# Side-chain recognition between a minibinder and PatD

The target was the cyanobacterial heterocyst frequency control protein PatD, or possibly one domain of it: MVLESQQQIYLTFQQSLQSFQAVYMTDRTSKLAIQPAFQTLRQIFQQQILTLDLDSLDPIEAAKVQSYHTEMNRQLRLMGMDTLFIQTAKQSTIANQRWEQVNDRLNTLIQYCNILLAG

The starting binder was a helical miniprotein of 63 residues: MSKIDKKEQKKIAIKKAREFIDLQEQGADEDDLLKIYDDMIEQYGFDDVISAFMYVAEYINNN

A model of the two together, with the target as the first chain:
Amino acid sequence: MVLESQQQIYLTFQQSLQSFQAVYMTDRTSKLAIQPAFQTLRQIFQQQILTLDLDSLDPIEAAKVQSYHTEMNRQLRLMGMDTLFIQTAKQSTIANQRWEQVNDRLNTLIQYCNILLAG
Amino acid sequence: MSKIDKKEQKKIAIKKAREFIDLQEQGADEDDLLKIYDDMIEQYGFDDVISAFMYVAEYINNN
């Protein structure tokens, strides 16, 4: 779906997602580690993926890639919001629901990277 | 920006974070919450928004 020269950027982002997931899964209560890890993930997406030049792709493929970037951006912003709600939740049931939702968004983002890499 | 302006901006960000948490607890729509979250990031910057929420989280956990 993307050029070979662009594949390294998606692989880097996928690796950053997996690194965040490892931090996230290791200690649910580790408030200090999650936000710096998420900031790193957010910066990679904003600086490397959202800045990709899609003009070299066929217009139909460029539109598909742009649609994935738009949805990935939405999922990443929702993850940022969810992690803050987990840290401020008074009820464990609400925190558990948000915790599971973040993991679902992580898996979805990793899957989008696999699709973009598959060409 | 003066020292007073930065201190006042941090106080305002904390108030916004508390209001945001209250809205979520009241069942506000997820898209409405996301817009507010994005606006806070744009206005205060990611680091200051995170700091405001961590301040509120510390207050909640200790009270």
């Amino acid at each position: 779906m993307v050029l070979e020269s662009q594949q390294q950027i998606y692989l880097t982002f996928q690796q950053s997602l997996q690194s965040f997931q490892a931090v996230y899964m290791t200690d649910r209560t580790s408030k200090l580690a999650i936000q710096p890890a998420f900031q790193t993930l957010r910066q990679i997406f904003q600086q490397q993926i959202l800045t990709l030049d899609l003009d070299s792709l066929d217009p139909i493929e460029a539109a598909k890639v742009q649609s994935y970037h738009t949805e990935m951006n939405r999922q990443l912003r929702l993850m940022g919001m969810d992690t803050l709600f987990i840290q401020t939740a008074k009820q464990s049931t609400i925190a558990n629901q948000r915790w599971e939702q973040v993991n679902d968004r992580l898996n979805t983002l990793i899957q989008y990277c696999n699709i973009l890499l598959a060409g | 920006m003066s020292k007073i302006d930065k201190k006042e901006q941090k106080k305002i960000a904390i108030k916004k974070a508390r209001e945001f948490i209250d809205l979520q607890e009241q069942g506000a729509d997820e898209d409405d919450l996301l817009k507010i979250y994005d606006d806070m990031i744009e206005q205060y910057g990611f680091d200051d928004v995170i700091s405001a929420f961590m301040y509120v989280a510390e207050y909640i956990n200790n009270n």

The site centered on a PatD helix whose nonpolar surface, formed by L78, G80, M81, L84 and F85, was bordered by R74, R77 and, from another helix, R105. Target Q35, F38, Q39 and R42 formed an adjoining patch. Structures and binding outcomes alike were predictions, with no experimental measurements behind them.

Each mutant carried binder replacements chosen by a script and was compared with the baseline, the best design up to that point.

## 1. D47N

Binder D47, in helix 3, had no stable contact with PatD. Its replacement was predicted to be neutral, and the baseline stood. The asparagine only grazed target Q39, suggesting that the charge here mattered little.

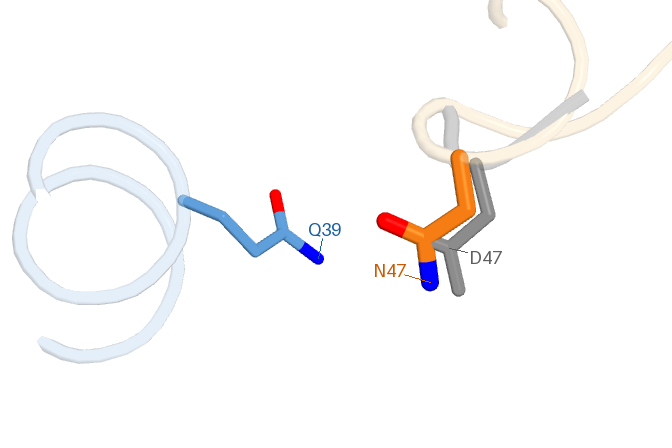
D47N beside target Q39, with the old side chain in gray, the new in orange and the target in blue. In every panel, a dashed line is a polar contact in that particular model; the discussion ignores those that don't recur across predictions.

## 2. D38W+F53N+A57H

Binder D38, in helix 2, formed a salt bridge with target R77; in helix 3, F53 rested on target L84 and A57 brushed Q87 and T88. The predicted effect was strongly negative, and the mutant was dropped. No reliable binding geometry emerged. Losing both an ion pair and an aromatic contact was a plausible cause, though no replacement was isolated.

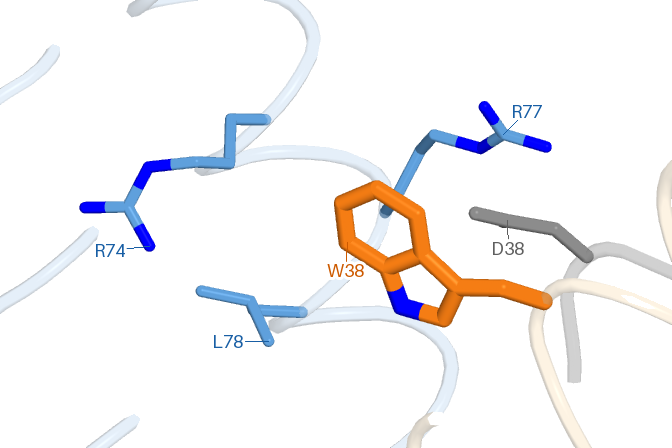
D38W with target R74, R77 and L78.

## 3. I50V

Binder I50, in helix 3, lay against target Q35 and L84. The modelled interaction got stronger, and V50 entered the baseline. Valine, one methylene smaller, kept only the Q35 contact. The contacts did not explain the gain, although less bulk may have let the helix settle better.

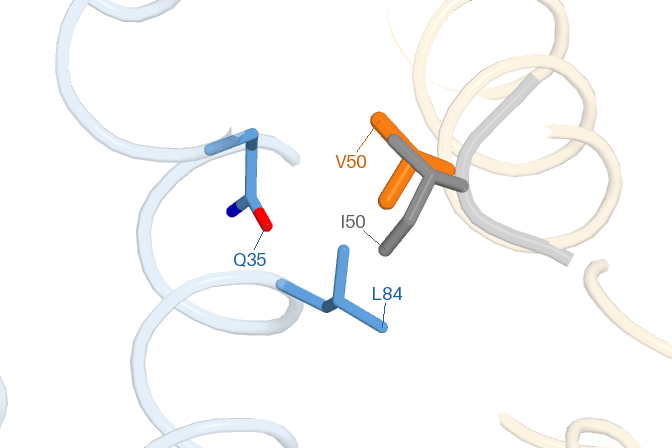
I50V with target Q35 and L84.

## 4. Y37W

From helix 2, binder Y37 covered target R77, G80, M81 and L84. The calculation strongly disfavored tryptophan, so tyrosine stayed. The new ring retained three partners, but both it and binder D38 lost their packing against R77. The shallow space over G80, which has no side chain, probably suited a phenol better than a broader indole.

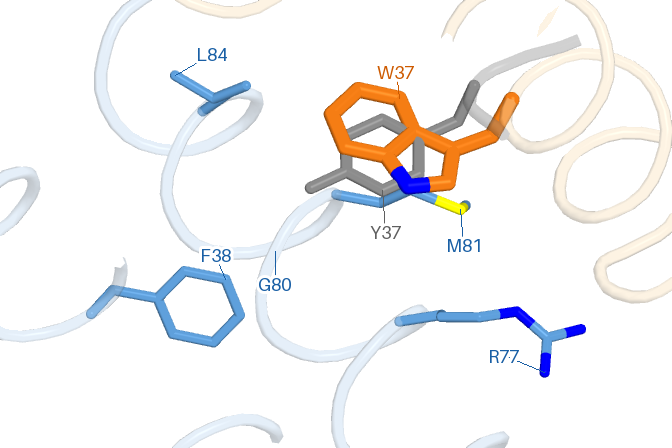
Y37W with target F38, R77, G80, M81 and L84.

## 5. L34R+V49T+F53W

Binder L34, in helix 2, nestled among target R77, L78 and M81, while V49 skimmed target L84 and F53 pressed against it. The combination was predicted to be highly damaging and was discarded. The complex could not be modelled with confidence. An arginine beside target R77 could have been repelled, but the other replacements may also have contributed.

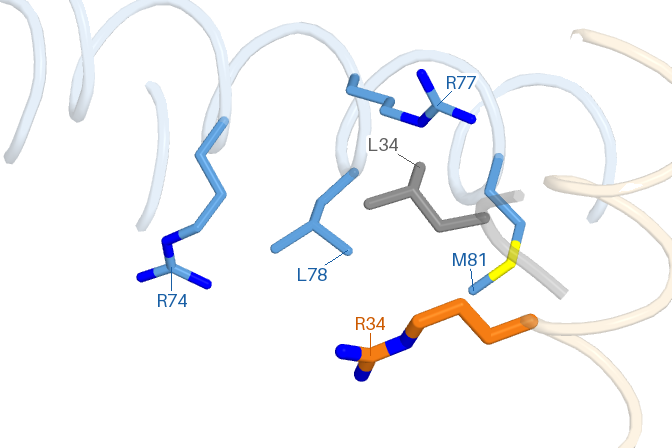
L34R with target R74, R77, L78 and M81.

## 6. D31Y+L34Y+I60H

Binder D31 paired with target R74, L34 contacted target R77, L78 and M81, and I60, late in helix 3, met target T88 and K90. The modelled interaction became much weaker, leaving the baseline unchanged. With the binder's placement uncertain, a lost salt bridge and crowding by two new rings on helix 2 remained conjectures.

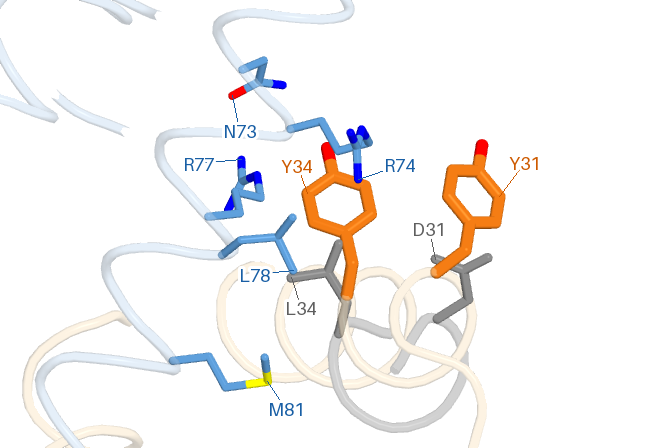
L34Y+D31Y with target N73, R74, R77, L78 and M81.

## 7. Q24S+V50I+A57T

Binder Q24, in helix 1, touched target F85, V50 touched target Q35, and A57 barely reached target Q87 and T88. This set was predicted to be severely deleterious and was not kept. Serine still met F85, isoleucine regained target L84, and threonine packed against T88. Reversing the favored I50V probably cost something, but the added contacts did not explain so large a decline.

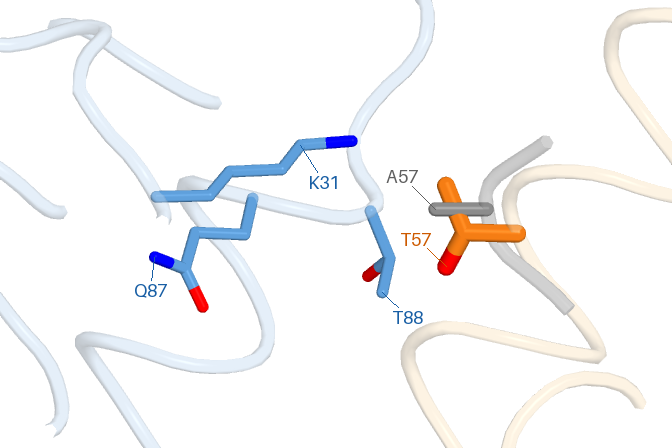
A57T with target K31, Q87 and T88.

## 8. I21A+M54L

Binder I21, in helix 1, leaned on target T88, and M54, in helix 3, lightly touched target K31 and Q87. The predicted effect was negative, and both original residues stayed. Leucine gained firmer contact with K31, whereas alanine scarcely reached T88. The packing lost in helix 1 may have outweighed that gain.

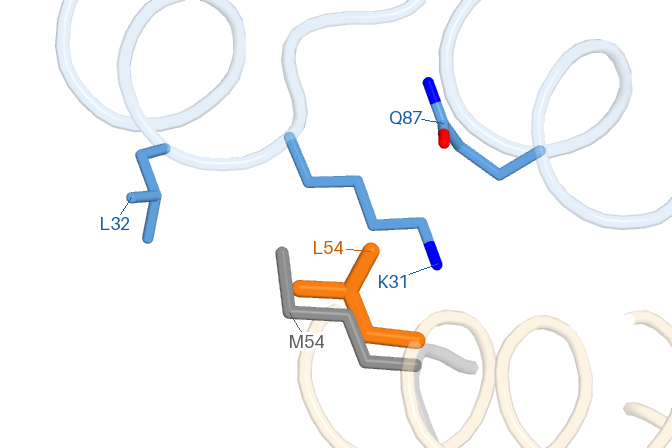
M54L with target K31, L32 and Q87.

## 9. Q24N+E30D

Binder Q24 lay on target F85, while E30, in helix 2, contacted target L78 and paired with R105. Shortening both side chains was predicted to be beneficial, and the mutant became the baseline.

N24 kept F85 and added a hydrogen bond to target R98. D30 packed against target M81 and formed salt bridges with both R98 and R105, though it lay near the like-charged target D82. Engaging a second arginine plausibly outweighed that repulsion, but neither replacement could be credited alone.

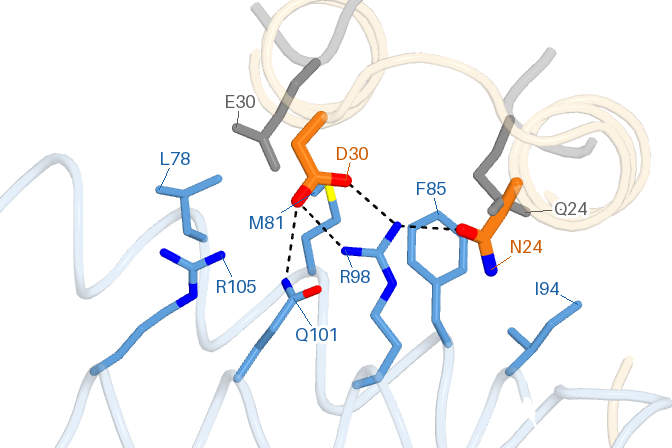
E30D+Q24N with target residues including M81, F85, R98 and R105.

## 10. Y37S+D38K

Binder Y37 spanned target R77, G80, M81 and L84, and D38 formed an ion pair with R77. The mutant was heavily disfavored by the calculation and was set aside. It yielded no trustworthy bound structure. Serine presumably left the central surface uncovered, while lysine placed a positive charge opposite an arginine.

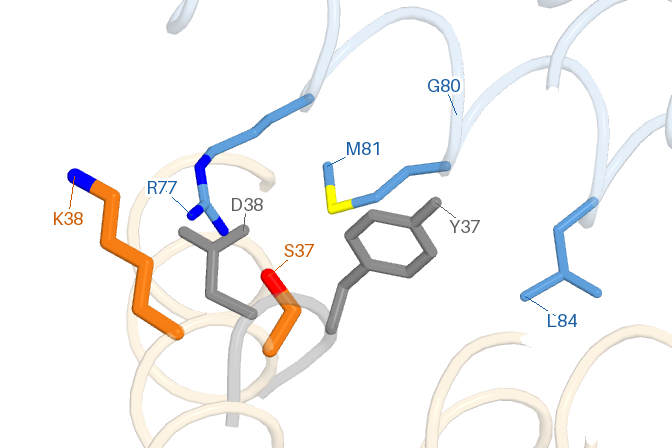
Y37S+D38K with target R77, G80, M81 and L84.

## 11. R18M

Binder R18, in helix 1, made no persistent target contact. Methionine was predicted to be tolerated, without advantage, and the baseline remained. It also stayed clear of PatD, which probably explained the indifference.

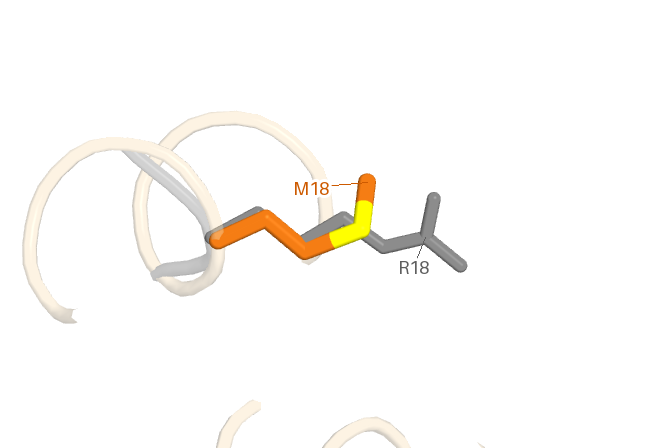
R18M, with no target residue close enough to draw.

## 12. D38E

Binder D38 both packed against target R77 and paired with its charge. The predicted effect was sharply negative, so aspartate was retained. Glutamate preserved both interactions, but neighboring binder Y37 lost its contact with R77. The extra methylene may have shifted the arginine; as in mutant 4, disturbed packing around R77 accompanied a large decline.

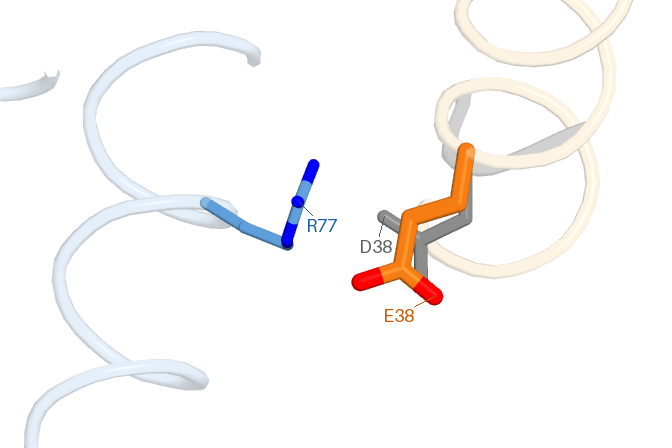
D38E with target R77.

## 13. F20A

Binder F20, in helix 1, sat against target M81 and F85. Removing the ring was predicted to be advantageous, and A20 was carried forward. Alanine still touched F85, and binder F53 now reached it too. The smaller residue may have allowed the binder to close more snugly around that target ring.

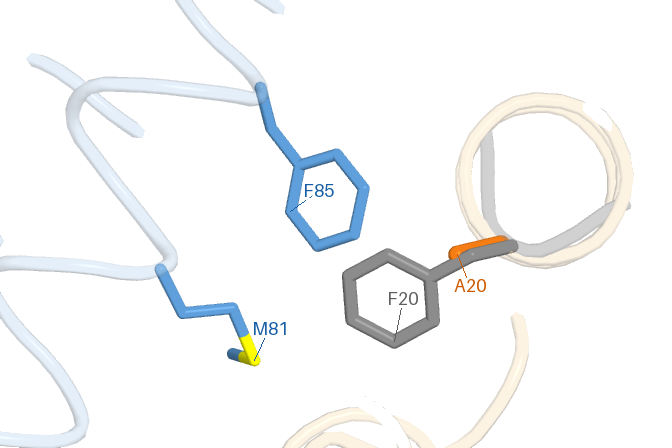
F20A with target M81 and F85.

## 14. D5S

Binder D5, early in helix 1, had no regular partner on PatD. The modelled interaction was essentially unchanged, and the replacement was not adopted. Serine likewise found no partner, consistent with a position outside the interface.

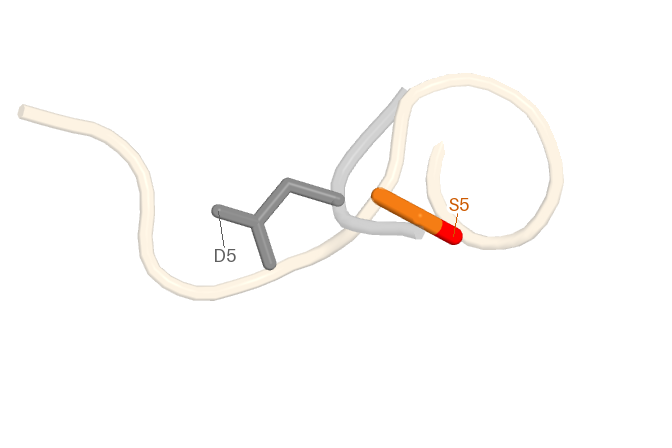
D5S, with no target residue near enough to show.

## 15. N24E+Y37W

Binder N24 touched target F85 and hydrogen-bonded to R98, while Y37 covered target R77, G80, M81 and L84. Together the replacements were predicted to be very damaging, and the baseline held. Glutamate formed a salt bridge with R98, but tryptophan again missed R77. Contacts in helix 1 also rearranged, with binder E25 trading hydrogen bonds to target K90 and Q91 for a K90 salt bridge. Mutant 4 made Y37W the likelier cause, without clearing N24E.

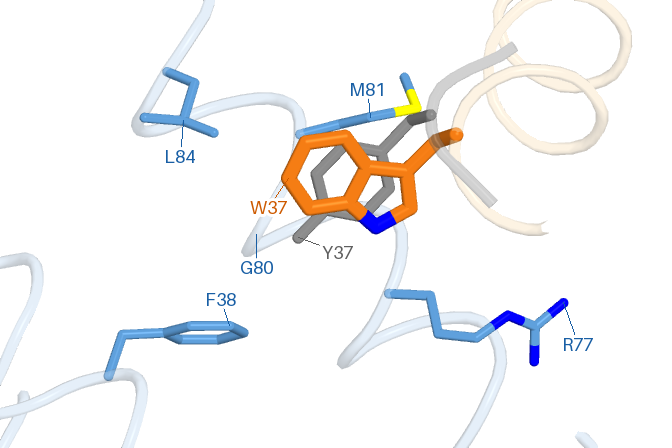
Y37W amid target F38, R77, G80, M81 and L84.

## 16. E25D+L34S

Binder E25 hydrogen-bonded to a target loop at Q91 and the K90 backbone; L34 lay among target R77, L78 and M81. The modelled interaction got weaker, and neither replacement was kept. Aspartate still held the loop, but serine contacted only M81, and the salt bridges from binder D30 and D31 to target R105 and R74 disappeared. Losing leucine may have loosened helix 2.

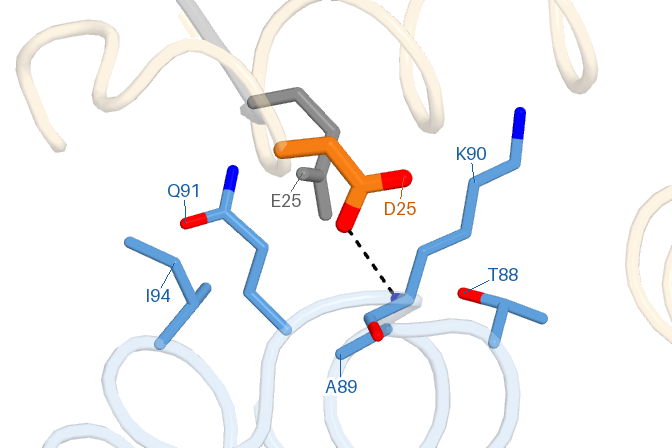
E25D with target T88, A89, K90, Q91 and I94.

## 17. R18M+I21V+N61K

Binder R18 lacked a target partner, I21 rested on target T88, and N61, in helix 3, grazed target K31. The calculation favored this mutant, which became the baseline. V21 touched both target F85 and T88, and binder I60 gained T88, although F53 lost it and E25 lost its bond to target Q91. Neither M18 nor K61 made a lasting contact. With R18M neutral earlier, repacking around valine was a reasonable explanation, but N61K could not be excluded.

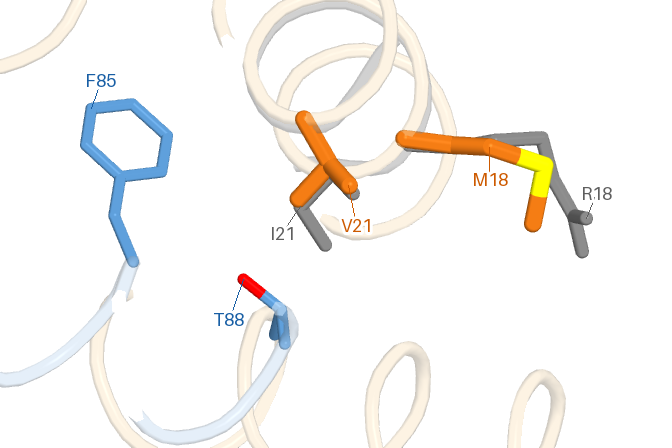
I21V+R18M with target F85 and T88.

## 18. N24Y+E25W

Binder N24 engaged target F85 and R98, while E25 bonded to the target K90 backbone and lay against K90 and I94. The pair was predicted to be strongly deleterious and was rejected. Tyrosine kept both partners, and tryptophan exchanged K90 for target T88 and A89. Elsewhere, binder D30 lost a hydrogen bond to target Q101, and D38 lost its packing against target R77. The two bulky rings may have tilted the binder away from its helix 2 contacts.

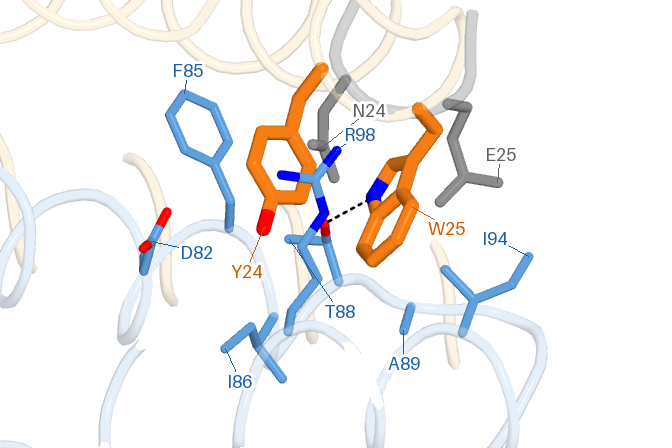
E25W+N24Y with target residues including F85, T88, A89, I94 and R98.

## The final design and the preferences of PatD

Mutant 17 was the best overall, and its predicted interaction was far more favorable than that of the starting binder. It carried R18M+F20A+I21V+Q24N+E30D+I50V+N61K.

Final sequence: MSKIDKKEQKKIAIKKAMEAVDLNEQGADDDDLLKIYDDMIEQYGFDDVVSAFMYVAEYIKNN

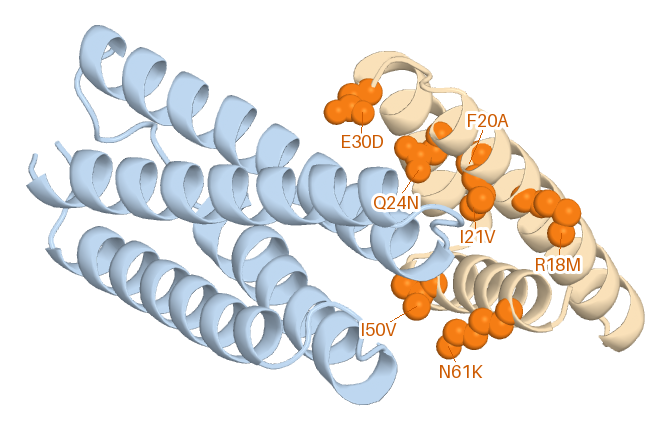
The final complex, with the target in pale blue, the binder in pale orange and side chains that differ from the start as orange spheres.

The predictions favored a binder whose helix 2 laid L33, L34 and Y37 across the nonpolar surface around target M81, with acids facing the surrounding arginines: D30 toward target R98 and R105, D31 toward R74, and D38 toward R77. In helix 3, aromatic F46 covered the patch around target F38, F53 covered target L84 and F85, and valine was preferred to isoleucine at position 50. In helix 1, compact A20, V21 and N24 gathered around target F85, while E25 hydrogen-bonded to the K90 backbone.

Every favored mutant shortened at least one interface side chain, yet combinations placing small polar residues at binder positions 34, 37 or 53 were disfavored. The clearest things to avoid were tryptophan at 37 and glutamate at 38, each tested alone. Combined replacements also argued, less specifically, against positive charges facing target R77 and paired bulky rings at 24 and 25. Overall, the calculations preferred a close fit that preserved the packing around R77 to added bulk.